# A helical minibinder against riboflavin synthase

The starting design is a 64-residue minibinder, two helices joined by a loop, that lies along a helix and neighbouring loops of riboflavin synthase from Chlamydia trachomatis serovar D. All structures and binding effects here are computed predictions, not experimental measurements.

Target sequence: MFSGIIQEVARVDLIHHLRDSMEIGVFARKLIDVVPGSSFSVDGICLTLVKRQYELLFFDVTEETMAWTTIKDYTVGTMVNLERSVRLGDEIGGHFVSGHVCGIGTIIAIEKSYMFFKAPANLVPYILEKGFIAIDGISLTIARVKGDIFSVSLIPETRARTSLGYKQVGAHVNMEPDMMTKMQVDTIMRFHAEKEISK

Starting binder: RSLQEQLQENADKLDRMLEEDLREGAENGEDSEEGVEALRRIFEDMKNRLRRFYRRLMRAAARQ

In silico complex, binder last:
């Protein structure tokens, strides 16, 4: 599991395309005490560390992961958010983030301390004002919602310490809804649907 | 799929996620007693939030 607090913004240094998958190598300067088999969030995508060569961390990416995330569009030089899985004993500073990206959104405006996103249709029910969302693995609080558009308030530290500082209007981001919100909304929807059938 | 059954289904999902996290930590030699207890408390708090939500929903359903 992850907390949505980014530990390092790292550079993609290697991409090796395979038949139905790919391997990426990510240059990480701060995450030096890591072991193969550990889970990492890479832009909110839960990946397993396969091997390490000095500061280069290698991950295998499945076809399904490529289909549902921004990782299919990575190039050498892409800057990504890294968080290792919560170590037993670590404090959690954000909210619960599973690392299972549920869709891709788009940055549609940046205004002072706010960033505005368009969400894919399947996530819209789970995007609620004052709720949590993970954007490229970053735990963020939702400010305003209108239809499939929502905003977050970004403090300067978040922009400075995450890949969001490198992105412009039109850029794609990975989105994971808050799991607690999803469980509650899905329950309410099923409750209302079953009530209608019972009439 | 009663509301009680849906609560149990979601609570079981949280328990499986906790077990998976604990197994990974043990396999990678990343366990501490304090860390395991902290993680269990986080998941228990999430389950308690679900239980409160379902109790309120069950009360609303009973008041029809």

The binder's first helix lays L3, Q6, N10, K13 and L14 along the target helix from M179 to F191, and binder E9 forms a salt bridge with target R190. The second helix adds M46, L50, F53 and Y54, the last hydrogen bonding to target T187. Nearer the binder's loop, its M17, D21, I42 and F43 gather around target M1 and F96.

Each design is made from the best one so far, called the parent, and compared with it.

## R1->Q and Y54->F

With R1->Q and Y54->F, the design scores below the parent. At the binder's tip, R1 only grazes target R190 and E194, and Q1 finds no lasting partner. F54 lacks tyrosine's hydroxyl and loses both the hydrogen bond and the contact with target T187. That is a plausible cost, though the two changes are not separated. Neither is kept.

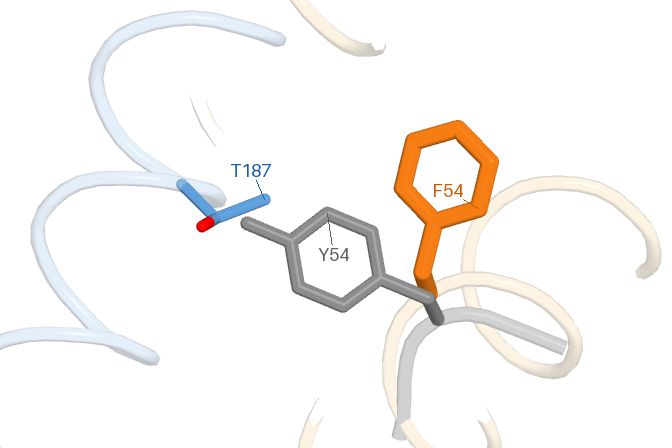
Y54->F beside target T187, with the old side chain in gray, the new in orange and the target in blue. Each close-up shows one of several predicted models, with close polar atoms joined by dashes; some don't hold up in repeat predictions, and the text doesn't count them.

## Q6->W

Q6->W is expected to reduce affinity. Binder Q6 rests against target R190, while the larger tryptophan also reaches target D186 and hydrogen bonds to T187. Farther along the helix, however, binder K13, L14 and D21 each lose an interaction, suggesting that the bulky ring disturbs how the helix sits.

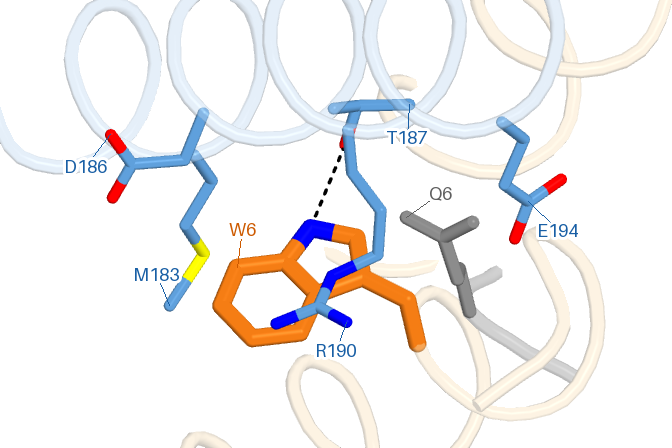
Q6->W among target M183, D186, T187, R190 and E194.

## L22->E

L22->E comes out behind in the prediction. Binder L22, in the first helix, has no stable contact with the target, and the changed design cannot be placed reliably, so contacts do not explain the result.

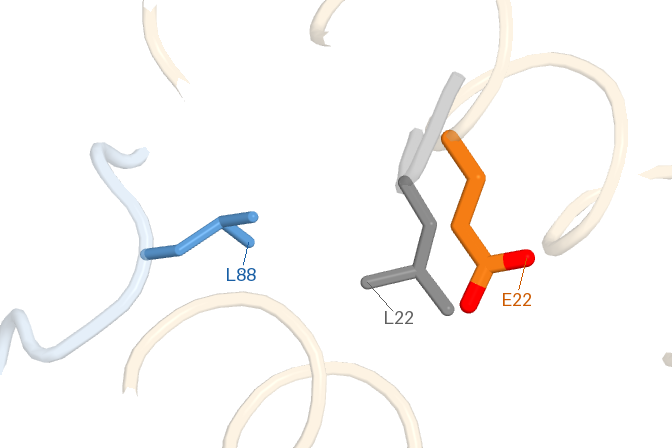
L22->E, shown with target L88.

## E30->D and L57->T

Together, E30->D and L57->T give a design predicted to bind more weakly. In the binder's loop, E30 only brushes the target, whereas D30 meets target R87 and L88 and hydrogen bonds to the L88 backbone. In the second helix, the smaller, more polar T57 gives up leucine's contact with target F191, which may outweigh that gain.

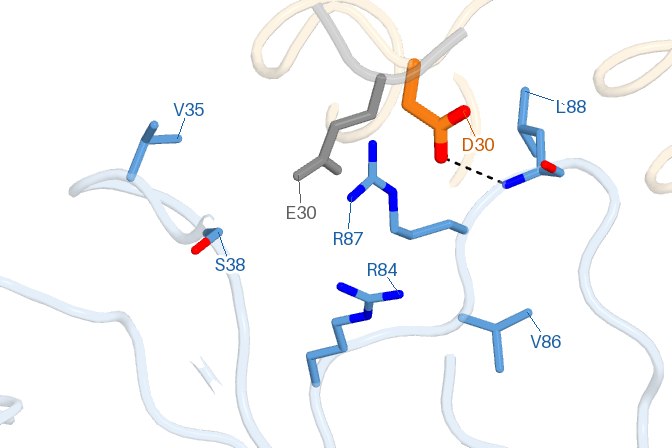
E30->D near target V35, S38, R84, V86, R87 and L88.

## Q6->M

Q6->M is expected to enhance affinity. Methionine keeps the contact with target R190 and adds one with F191, while the binder's R1 backbone gains a hydrogen bond to target E194. A flexible, nonpolar side chain probably suits the aromatic ring and the arginine's hydrocarbon stem without tryptophan's bulk. This design becomes the parent.

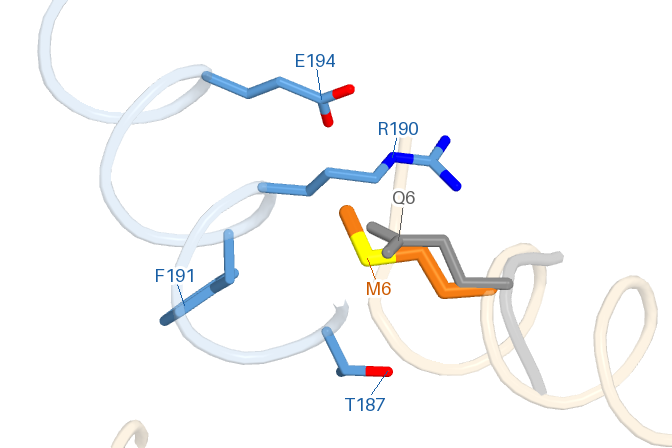
Q6->M with target T187, R190, F191 and E194.

## R1->P and S32->N

The design carrying R1->P and S32->N comes out ahead in the prediction. Binder R1 puts a positive charge near target R190; proline removes that side-chain charge, although the backbone hydrogen bond to target E194 goes too. In the loop, N32 settles against target L88, which serine hardly reaches. Reduced repulsion, closer loop contact or both could be responsible. Both changes carry forward.

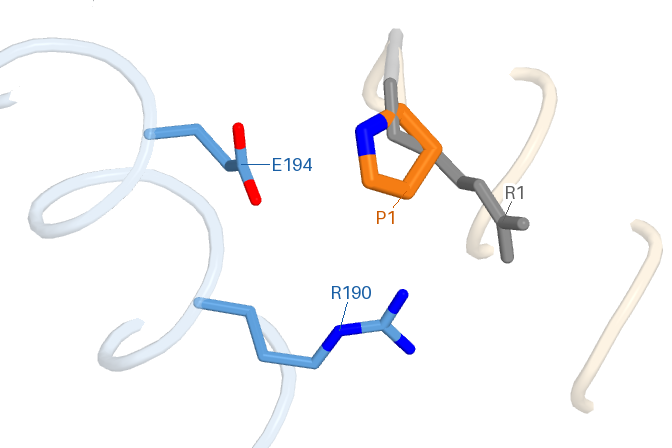
R1->P near target R190 and E194.

## L14->F and F53->N

Combining L14->F with F53->N scores far below the parent. Binder F14 adds target M180 to leucine's contacts with M179 and M183. On the binder's second helix, N53 retains target Q184 but loses T187 and I188. Removing an aromatic cover from this patch is a likely cost, though crowding at position 14 could contribute.

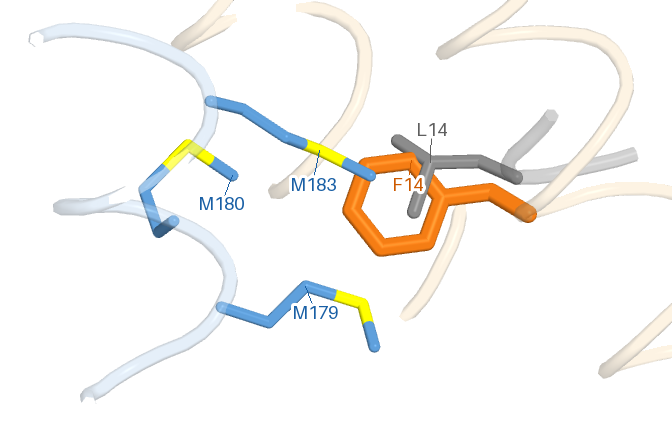
L14->F against target M179, M180 and M183.

## G25->A and R49->E

G25->A with R49->E leaves predicted binding about the same. Neither glycine nor alanine at binder position 25 holds a target contact. Both R49 and E49 lean on target M180, suggesting that this contact uses the side chain's carbon stem more than its charge. The parent stays.

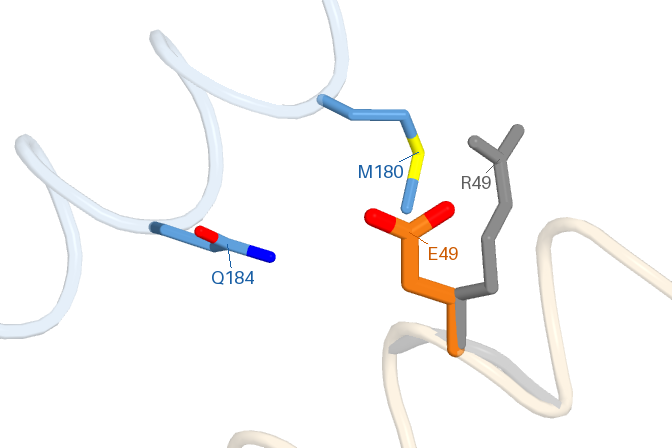
R49->E beside target M180 and Q184.

## F43->I and Y54->L

F43->I and Y54->L together are expected to reduce affinity. Both remove rings from the binder's second helix. I43 still touches target M1 but no longer F96, and L54 loses all of tyrosine's hold on target T187. The smaller side chains seem too short for these partners, though their separate costs are unknown.

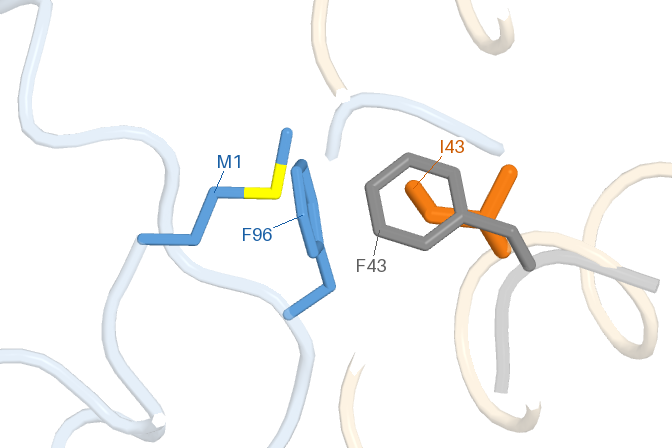
F43->I with target M1 and F96.

## N32->G and Y54->F

N32->G plus Y54->F comes out far behind in the prediction. Without a side chain, binder G32 loses target L88 and may leave the loop more mobile. Binder F54 stays against target T187 but cannot hydrogen bond to it. Weakening two distant anchors at once could explain the large drop.

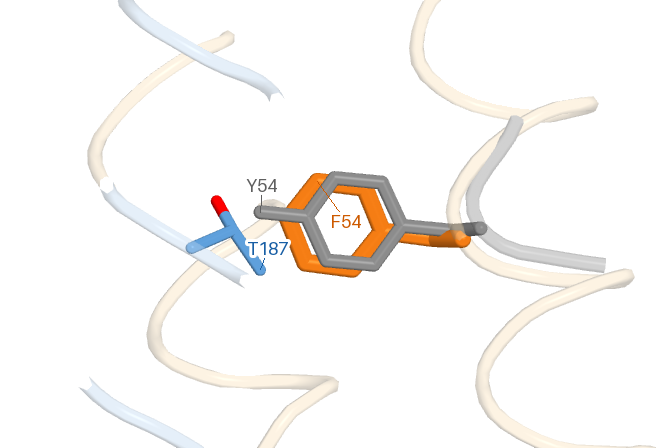
Y54->F next to target T187.

## Y54->F

With Y54->F alone, the binder is predicted to bind more weakly. The ring still meets target T187, but the hydrogen bond disappears, as do those from binder E24 to target S39. This isolates the hydroxyl as useful in this parent, and suggests that N32->G adds to the previous design's larger loss.

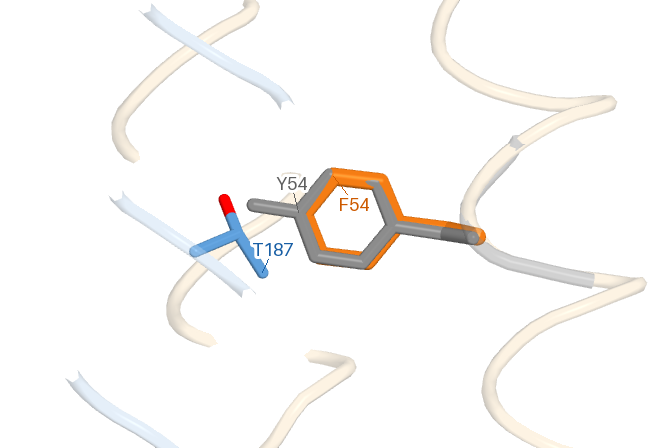
Y54->F and target T187.

## N28->H

N28->H scores about level with the parent. At the end of the binder's first helix, N28 hydrogen bonds to the backbone of target G37, while histidine lies against target S38 instead. Even with new contacts to target L88 elsewhere, the exchange appears even, and it is not kept.

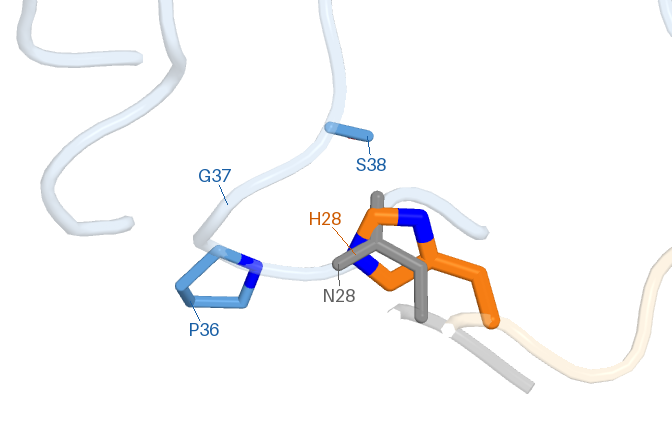
N28->H near target P36, G37 and S38.

## M6->Q

The reversal M6->Q is expected to reduce affinity sharply. In this parent, binder M6 lies across target T187 and R190. Glutamine hydrogen bonds to R190 but leaves T187; the binder also loses E9's salt bridge and Y54's hold on T187. The new polar bond seems a poor substitute for methionine's nonpolar fit.

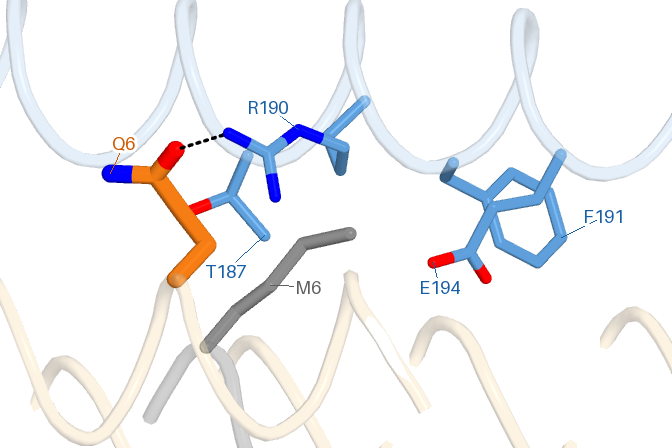
M6->Q among target T187, R190, F191 and E194.

## K13->V and D21->I

With K13->V and D21->I, the design is predicted to bind more tightly. Both replace charges on the binder's first helix with branched, nonpolar side chains. V13 keeps lysine's contact with target M183. I21 trades a hydrogen bond to the target M1 backbone for packing against M1 and V86. These greasy partners plausibly prefer nonpolar neighbours, but neither change can be credited alone. Both enter the parent.

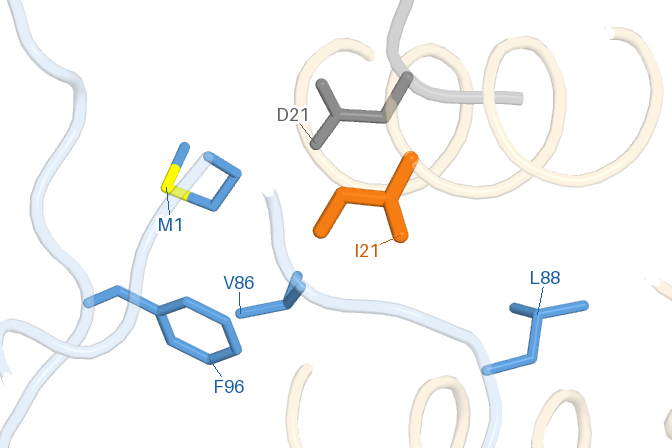
D21->I with target M1, V86, L88 and F96.

## M6->E and E30->D

The pair M6->E and E30->D scores below the parent. Binder E6 gains a hydrogen bond to target T187 and a salt bridge to R190, but binder E9 loses its own bridge to that arginine, so the glutamates may compete. The shorter D30 still touches target L88 but gives up E30's bond to its backbone and the contact with target R87.

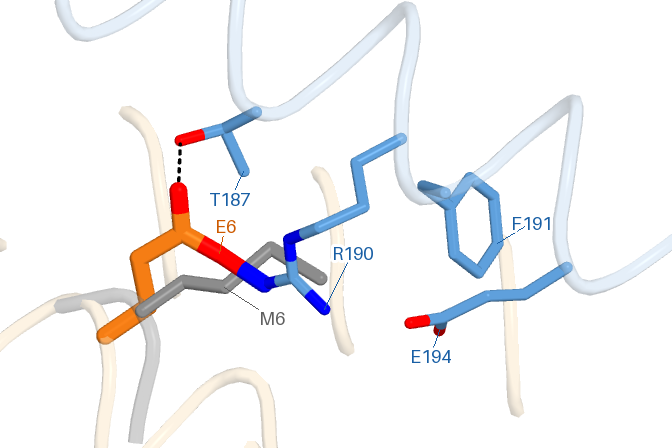
M6->E beside target T187, R190, F191 and E194.

## E30->P and R49->E

E30->P with R49->E falls far behind in the prediction. Proline loses E30's contacts with target R87 and L88, and binder N32 loses its bond to the L88 backbone. Binder E49 keeps target M180 and adds a hydrogen bond to Q184, while binder E9 and Y54 lose their polar links. Since R49->E is tolerated in an earlier pairing, a loop distorted by proline is the likelier cause, though unproven.

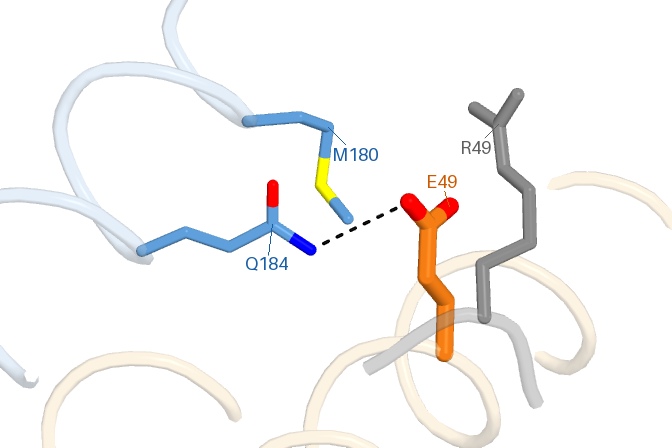
R49->E with target M180 and Q184.

## G25->A and Y54->F

G25->A and Y54->F leave expected affinity essentially unchanged. Binder A25 now reaches target L88, which glycine does not, while F54 again touches target T187 without a hydrogen bond. New links from binder N10 to target T187 and binder E30 to target R87 may also help offset the missing hydroxyl. Neither change is kept.

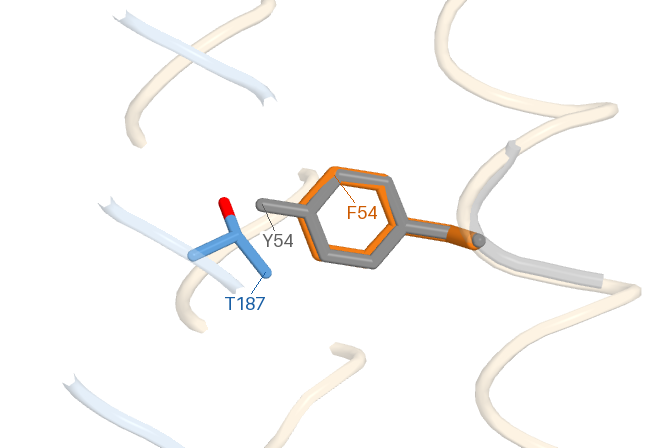
Y54->F alongside target T187.

## The resulting binder

The best design carries R1->P, Q6->M, K13->V, D21->I and S32->N. It scores far above the start, and its interface is modelled with confidence.

Final binder: PSLQEMLQENADVLDRMLEEILREGAENGEDNEEGVEALRRIFEDMKNRLRRFYRRLMRAAARQ

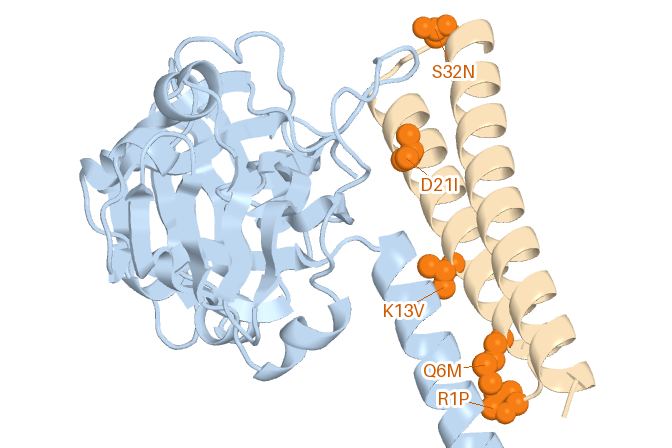
The whole final complex, with the target in pale blue, the binder in pale orange and side chains that differ from the start as orange spheres.

## What this target wants from a binder

The predictions favor a largely nonpolar face along the target helix. Binder position 6 does best with methionine against target T187 and R190. Binder V13, L14, M46 and L50 cover the cluster of target M179, M180 and M183, aromatic F53 covers target T187 and I188, and binder L3 and A61 flank target F191. At the target's loops, the favored design sets I21 against target M1 and V86, and F43 against target F96.

A few polar links complete the modelled interface: binder Y54 bonds to target T187, binder E9 pairs with target R190, and binder E30 and N32 hold the backbone of target L88.

The predictions disfavor tryptophan or glutamine at binder position 6, glutamate at 22, and usually the loss of Y54's hydroxyl. With less certainty, because the changes come in pairs, they also argue against arginine at position 1, shrinking binder F43, F53 or L57, and placing proline at 30 or glycine at 32. Several designs gain a hydrogen bond and still score lower, so each new bond needs weighing against what the rest of the interface gives up.